A tryptophan in a strand near the C-terminus is the most distinctive residue of this site. The target is regulator of ribonuclease activity B from Balneolaceae, possibly a single domain of it, and the binder is a nanobody. Structures and binding changes alike come from a computational model judging predicted interfaces, not from measurement.

Target sequence: MKRSENINQEVVNNITRFGGDLDEERPVDFFLYFPSEYAAVQVEVELINLRFYTEVRYDELTEDWGLFANKKMNVTTERLEDIGNWMEQLANKYGGQYDGWGTVI

Starting nanobody: EVQLLESGGGLVQAGDSLRLSCAASGRTFSIREMGWFRQAPGKEREFVAAIRRFPDVTYYADSVKGRFTISRDNAKNTVYLQMNSLKPEDTAIYYCAASTSRGGGFIGVPGDYNYWGQGTQVTVSS

Co-folded model of the target and the binder:
Amino acid sequence: MKRSENINQEVVNNITRFGGDLDEERPVDFFLYFPSEYAAVQVEVELINLRFYTEVRYDELTEDWGLFANKKMNVTTERLEDIGNWMEQLANKYGGQYDGWGTVI
Amino acid sequence: EVQLLESGGGLVQAGDSLRLSCAASGRTFSIREMGWFRQAPGKEREFVAAIRRFPDVTYYADSVKGRFTISRDNAKNTVYLQMNSLKPEDTAIYYCAASTSRGGGFIGVPGDYNYWGQGTQVTVSS
């Protein structure tokens, strides 16, 4: 089941509920994890070219490589779904996984 | 399965500091995010702070930003909430929460957390 069907609408509802402006760009955090630094860096380069802020760090607890990406964007149901699908495909291409996104209300 | 146990609550005066602890046990390798929520009498449970699995990524409610600090000790599977400059408005039951689900959404939405502690009372007198 795609997570985006229910979560994207709840995101829009929460922005409105807590006084956010749906047309205003908001920082959105994205989290990806990879079995190697090389894989994480391959994806990092693609995200840098798309104007994301990125960090790659080793996670000693899970013994894998985390990729944090951040970009200001309009938070809409369609955009979040499109980005999430794209992020998942990109991570899987390099043997990693997309761990979702987050933004603070 | 994950179990969460809070400690460190108590009665203090305005301006004091307290440090809350949340010890996680069980299948802790599956935890993706841990956070703190609080609930004052007659109010809905509200977000306080959260920390992601990715190191150093933390989030705070506006009402506590600059006063509270969340941190994690991976060796002890424990998350801390350092609460400085406490105010009477901070009086609440503080709950630790954890998420093991892969996914996204607003940080601090209670429905995104699938494990909860019993809570610890923090009371700040004027």

Numbering is sequential along each chain, not by an antibody scheme. That tryptophan is target W101. The binder's CDR3 runs along target W101 to I105, its CDR2 lies over target F31 and F68, and its R32, in CDR1, pairs with target D99. All substitutions are in the binder, each made on the working design, the best so far.

The first variant carries G103R and F106Y in CDR3. G103 grazes target R3 and D99 to W101, while F106 rests against target V11, N14, I15 and T103 to I105. With both in place, the binder is predicted to roughly match the working design, which is kept. R103 finds no lasting partner, and Y106 touches only target I7. The original ring contacts therefore seem dispensable at this stage.

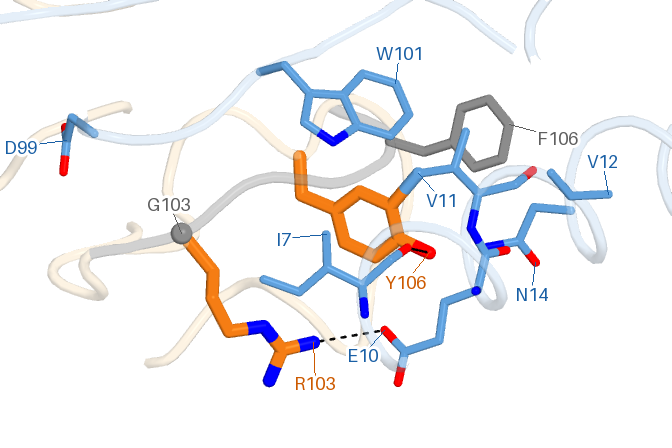
F106Y and G103R near target I7, V11 and W101, with old side chains gray, new ones orange and target residues blue. Each close-up shows one of several predicted models, with close polar atoms joined by dashes; the description keeps to bonds found in a majority of the models.

R102S and F106G come next. R102 hydrogen-bonds to target Q97 and the backbone of Y98, and F106 holds the largely hydrophobic patch just described. The model suggests the variant binds about the same, and it is not adopted. The backbone of S102 bonds to target D99, and G106 only brushes target I7 and W101. Binder I107 loses its backbone bond to target T103, but a new salt bridge from R32 to target D64 may compensate.

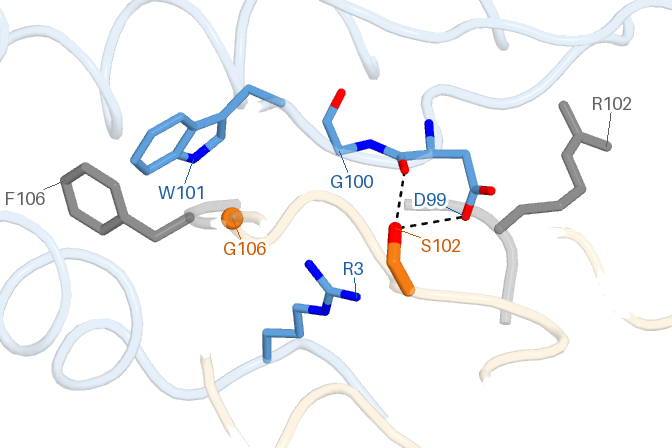
F106G and R102S near target D99 and W101, with the old binder overlaid on the new pose.

Another variant combines R32N, R53L, R102Q and F106W. R32 forms a salt bridge with target D99, and R53, in CDR2, with target D59 and D64. R102 and F106 sit as before. On evaluation, the set hurts predicted binding and is dropped. The model cannot place this binder with confidence, so there are no contacts to interpret. Removing so much positive charge opposite an acidic surface is a possible cause.

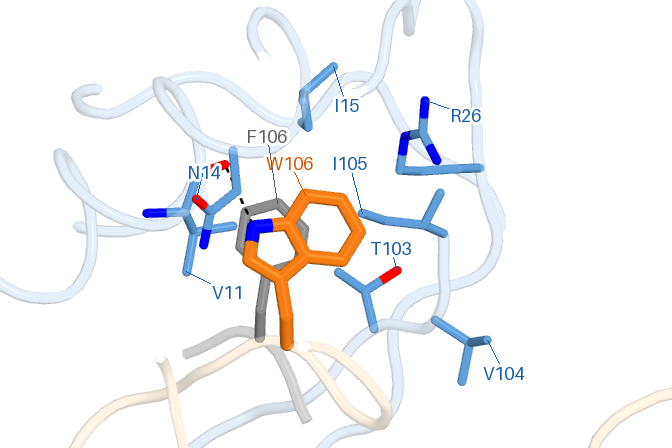
F106W near target V11, I15 and V104.

R52G, F54Y and V57I in CDR2 are tried with G103P. R52 touches target F31 and pairs with D99. F54 lies among target F31, E55, R57 and G66 to F68, V57 meets target F31 and F68, and G103 makes only glancing contact. The predicted effect on binding is about null, and nothing is carried forward. The pose is different: Y54 lies against target Y53, F68 and N70, while P103 bonds to the backbone of target G102 and T103. G52 and I57 lose contact, so new interactions apparently offset those given up.

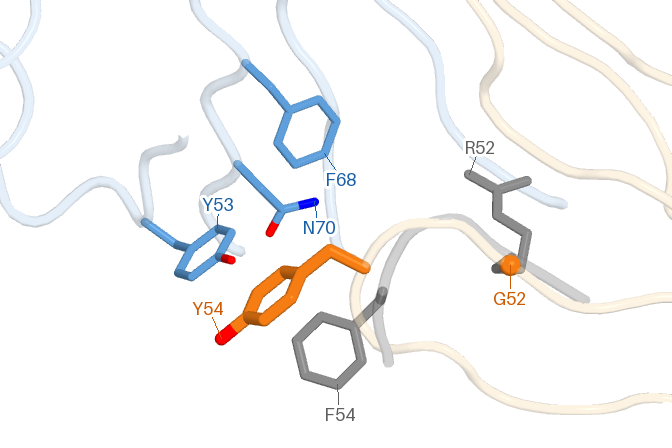
F54Y and R52G with target Y53, F68 and N70, the old binder overlaid on the new pose.

G103E, G105Y, F106N and I107N all fall in CDR3. G103 is loosely placed and F106 covers its patch, while G105 and I107 make backbone hydrogen bonds with target W101 and T103, respectively. The model says the set weakens the interface, so it is discarded. N106 still meets target V11, but the other new residues only skim the surface. Both backbone bonds are gone, which suggests the loop has lost its hold on the strand.

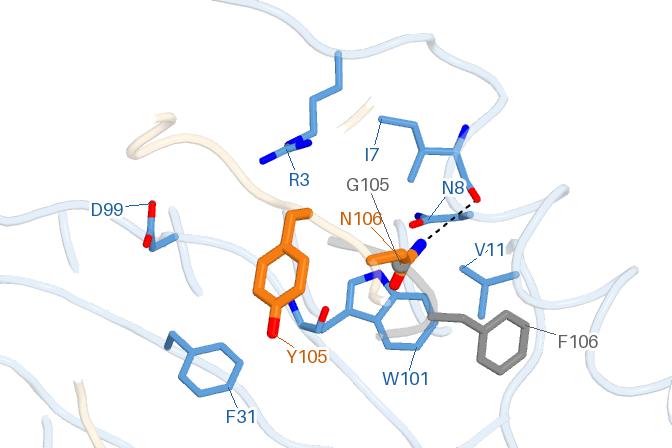
F106N and G105Y near target I7, V11 and W101.

G105L and G108N replace two CDR3 glycines. G105 has its backbone bond to target W101, and G108 has no regular partner. With these in place, the binder is predicted to outbind the working design by a wide margin, and takes its place. The backbone of L105 bonds to both target W101 and T103. N108 lies against target V104 and I105 and hydrogen-bonds to the latter's backbone, while binder F106 gains contact with target W101. Replacing flexible glycines probably steadies the loop along the strand, though neither substitution is tested alone.

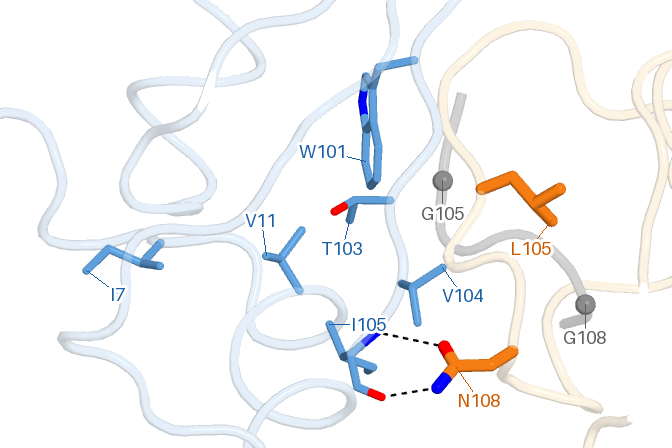
G105L and G108N beside target W101, T103, V104 and I105.

P55L and D56G in CDR2 are joined by G103R and I107Y. P55 touches target F31, R57 and F68, and D56 grazes target R57. G103 now bonds to the backbone of target W101, and I107 covers target G102 to V104. The variant is expected to bind better and becomes the working design. L55 contacts target R57, D59 and G66, and its backbone bonds to D59. G56 touches nothing steadily. R103 adds hydrogen bonding to target W101, and Y107 keeps the backbone bond to target T103. The added bonds may explain the gain, although binder R52 and R53 lose salt bridges.

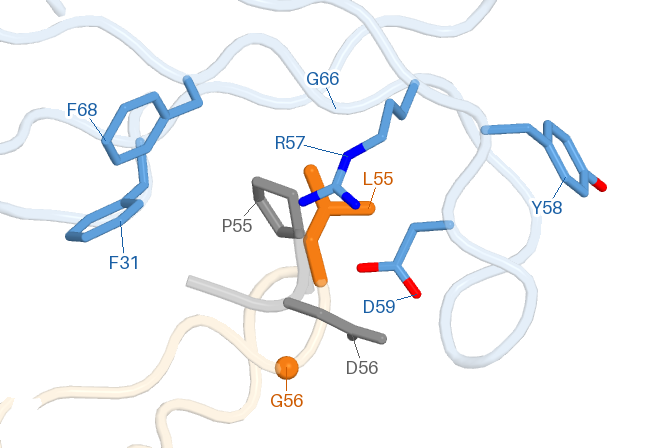
P55L and D56G near target R57, D59 and G66.

The next pair is R32L and Y107S. R32 pairs with target D99, and Y107 rests on target T103 and V104. When evaluated, the pair hurts predicted binding severely and is rejected. L32 has no stable contact, and S107 retains only the backbone bond to target T103. The lost charge pair, the lost ring, or both are likely responsible.

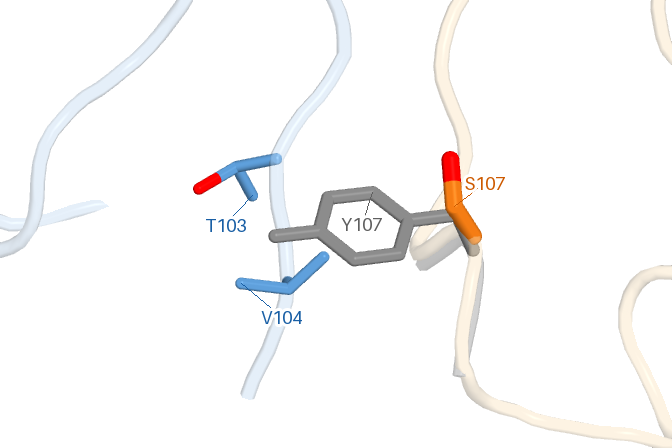
Y107S beside target T103 and V104, with the old binder overlaid on the new pose.

F54P and V57T alter CDR2. F54 nestles among target F31 to Y33 and G66 to F68, whereas V57 just reaches target F31 and F68. The computed effect is strongly unfavorable, and the working design stands. T57 is as peripheral as the valine was. P54 keeps target F31 and Y33 but loses L32, L67 and F68, and binder L55 no longer bonds to target D59. Proline probably both underfills this aromatic site and constrains the loop.

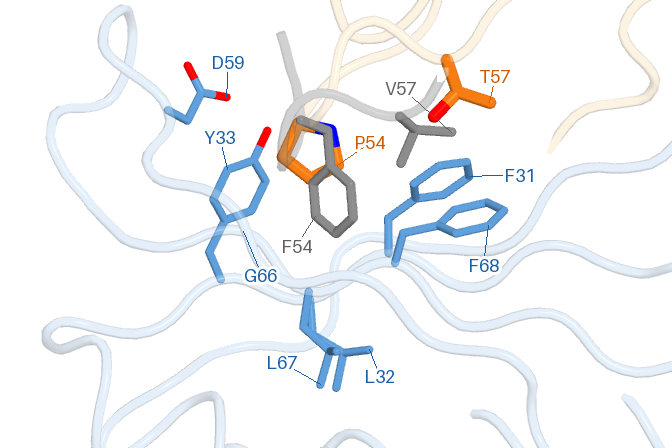
F54P and V57T near target F31, Y33 and F68.

S101P is paired with F106Y in CDR3. S101 has no consistent contact, and F106 lies against target W101 and T103 to I105. The model says the interface stays about as strong, so neither is kept. P101 brushes target D99. Y106 preserves the ring's contacts, reaches target L80 and hydrogen-bonds to T77. Binder L55 loses its bond to target D59, so gains and losses may cancel.

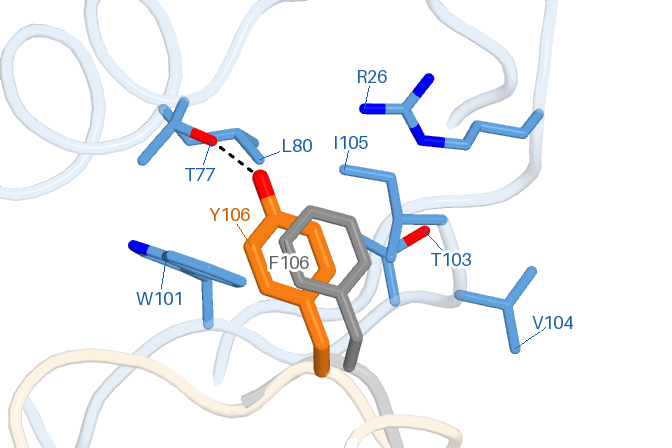
F106Y near target T77, L80 and W101.

F106Y is then combined with V57P. F106 sits as just described, and V57 is at the fringe of target F31 and F68. With this pair, the binder is predicted to outperform the working design and replaces it. The pose shifts, P57 settles against target D29 and F68, and Y106 again finds target T77 and L80. Since the tyrosine brought no net gain alongside S101P, V57P may be what matters, perhaps by stiffening CDR2, but it is not isolated.

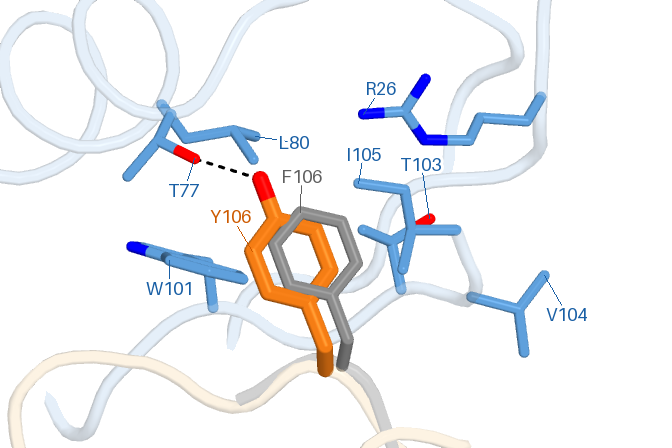
F106Y with target T77, L80, W101 and I105.

F54I and N108F span both loops. F54 now contacts target Y33 and R57 to D59, and N108 touches target V104 and bonds to the backbone of I105. The model suggests much poorer binding, and the variant is set aside. I54 holds only target D59, and F108 only target V104. Hydrophobicity alone seems insufficient, since isoleucine lacks the ring's broad face and phenylalanine lacks the amide's hydrogen bond.

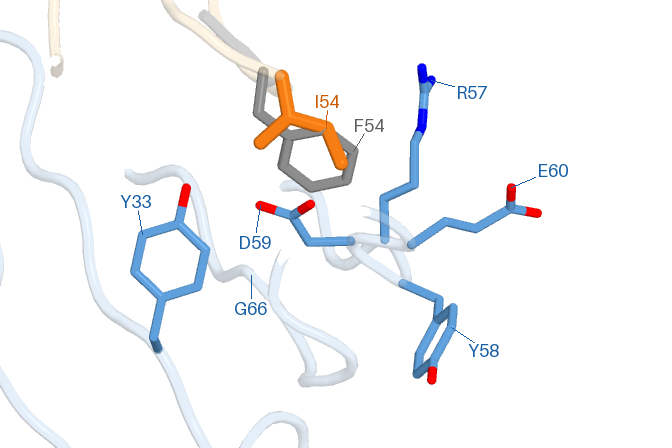
F54I near target Y33, R57 and D59.

L55Y comes with Y107N. L55 lies across target E55 to R57 and F68. Y107 covers target G102 to V104, with a hydrogen bond to D29 and a backbone bond to T103. In the evaluation, the pair sharply reduces predicted binding and is not retained. The pose shifts, and Y55 keeps only target E55 and R57. N107 touches target V104 and bonds to the backbone of I105, giving up D29 and T103. As with serine, a small polar residue here may cover too little of the strand.

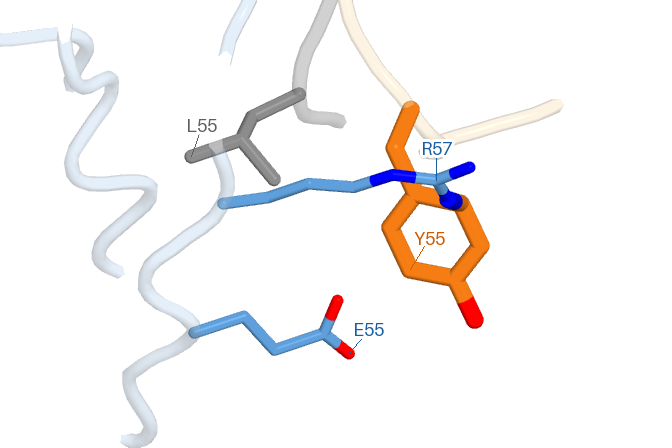
L55Y beside target E55 and R57, with the old binder overlaid on the new pose.

L55G and Y106F each trim a side chain. L55 spans target E55 to R57 and F68, and Y106 bonds to target T77 beside L80 and W101. The predicted effect is unfavorable, leaving the working design unchanged. G55 makes no lasting contact. F106 stays on target W101 and gains V75 but loses T77 and L80. Because these two rings were comparable earlier, the missing leucine is the likelier cause.

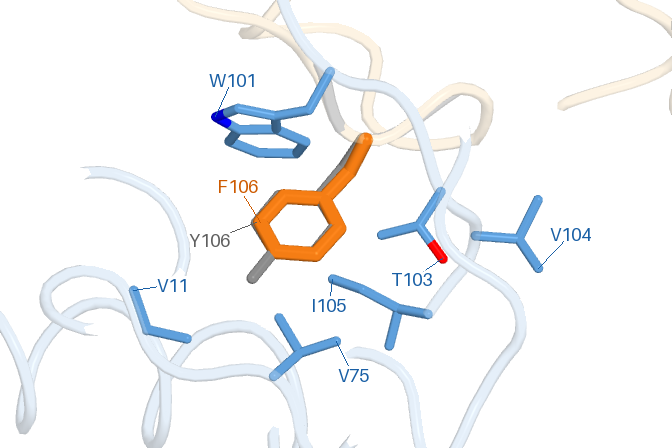
Y106F near target V75, W101 and I105, with the old binder overlaid on the new pose.

Next are P57A and R102N. P57 rests against target D29 and F68. R102 hydrogen-bonds to target Q97, pairs with D99 and has a backbone bond to G100. The model says the pair weakens the interface, and it is passed over. A57 loses contact, N102 keeps only the backbone bond, and binder R53 releases target Y33 and D59. A loosened CDR2 could account for this, given that R102S was tolerated earlier.

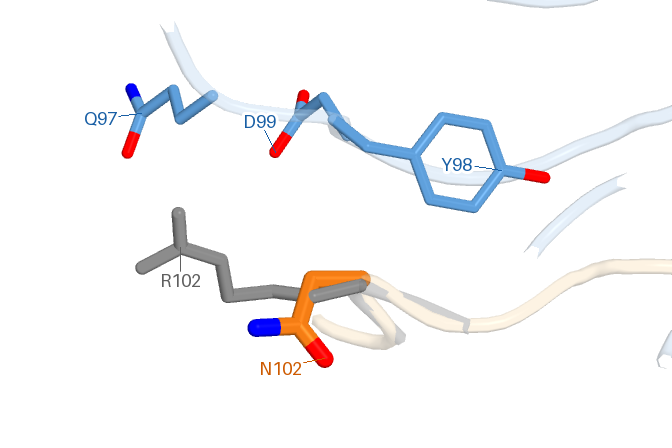
R102N near target Q97, Y98 and D99.

R32K and R102Q change two arginines that both form salt bridges with target D99. With these in place, the binder is predicted to be about level with the working design, which is retained. K32 preserves its salt bridge, whereas Q102 merely grazes target D99 and G100. Lysine thus seems adequate at binder position 32, and the arginine at 102 looks expendable, which points further to P57A in the preceding variant.

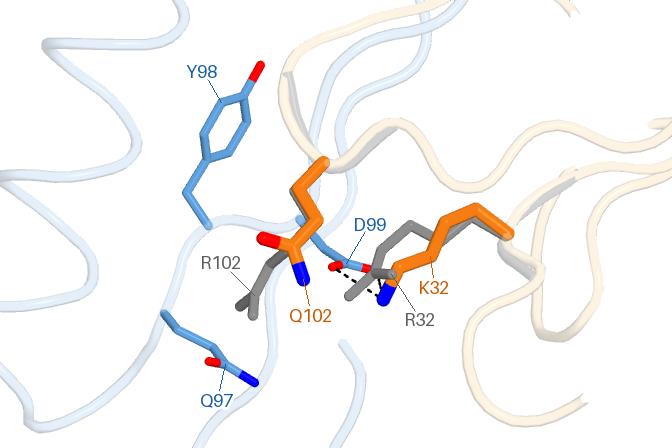
R102Q and R32K near target Q97, Y98 and D99.

L105W and Y106M are neighbors in CDR3. L105 bonds to the backbone of target W101 and T103, and Y106 contacts target T77, L80, W101, T103 and I105. The variant is expected to bind far worse and is not taken up. W105 keeps the backbone bonds. M106 keeps target T103 and I105 but trades the others for V11 and I15, and binder R103 loses a salt bridge to target E81. The bulky tryptophan, the missing ring, or both may pull the loop away from the helix bearing those T77 to E81 contacts.

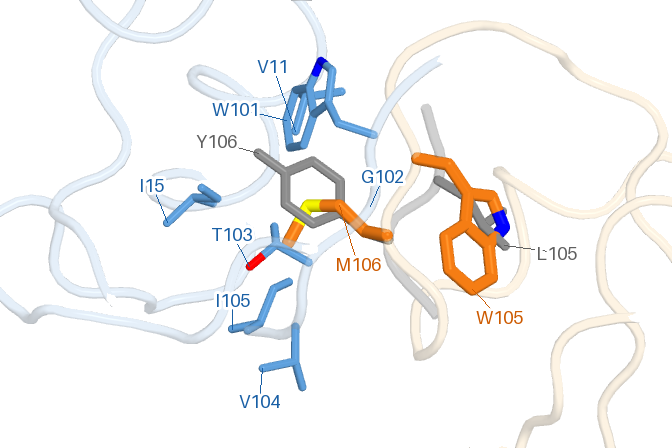
Y106M and L105W near target V11, I15 and W101, with the old binder overlaid on the new pose.

R103H is tried with Y107R. R103 pairs with target E81 and bonds to W101, while Y107 bonds to target D29 and covers G102 to V104. On evaluation, the pair lowers predicted binding and is left out. H103 keeps target W101 but loses E81. R107 preserves the strand contacts and forms a salt bridge with target D29, so its contacts do not explain the decline. The lost E81 pairing is the more visible cost.

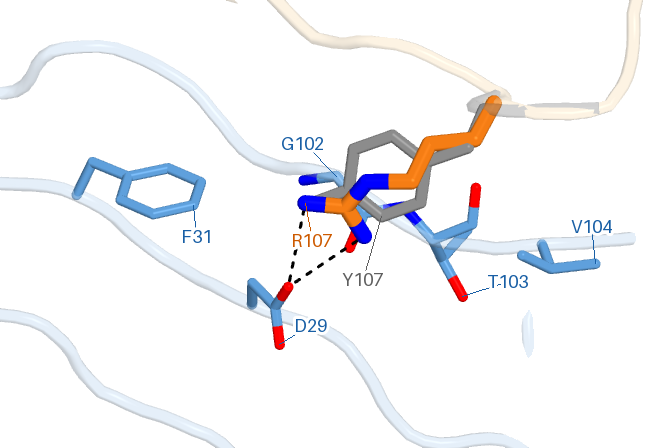
Y107R near target D29, G102, T103 and V104.

The best design overall carries P55L, D56G, V57P, G103R, G105L, F106Y, I107Y and G108N. Its interface is modelled with confidence, and it is predicted to bind far better than the starting nanobody.

Final sequence: EVQLLESGGGLVQAGDSLRLSCAASGRTFSIREMGWFRQAPGKEREFVAAIRRFLGPTYYADSVKGRFTISRDNAKNTVYLQMNSLKPEDTAIYYCAASTSRRGLYYNVPGDYNYWGQGTQVTVSS

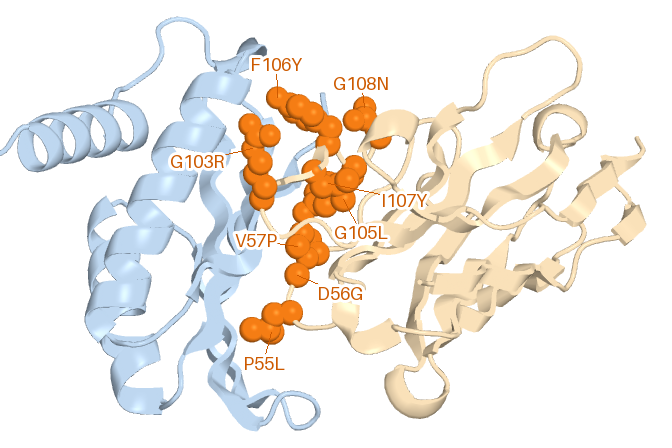
The whole final complex, with the target pale blue, the binder pale orange and side chains that differ from the start as orange spheres.

The predictions favor a CDR3 that pairs its backbone with the target strand from G100 to T103. Along it, they favor arginine at binder 103 for target E81, leucine at 105, and an aromatic ring at 106 against target W101, with tyrosine also reaching T77. Binder 107 is best served by a tyrosine covering target T103 and V104, and 108 by an asparagine bonding to the backbone of target I105.

In CDR2 they favor an aromatic residue at 54 near target Y33, leucine at 55 and proline at 57 against target F68. Positive side chains at binder 32, 52 and 53 suit target D99 and D59, while 102 is more forgiving. Most of these preferences are inferred from grouped substitutions. The changes to avoid, on these predictions, are removing the ring at 54, shrinking 55 or 57, placing small polar residues at 107, stripping the charge from 32, and disturbing the backbone pairing with the target strand.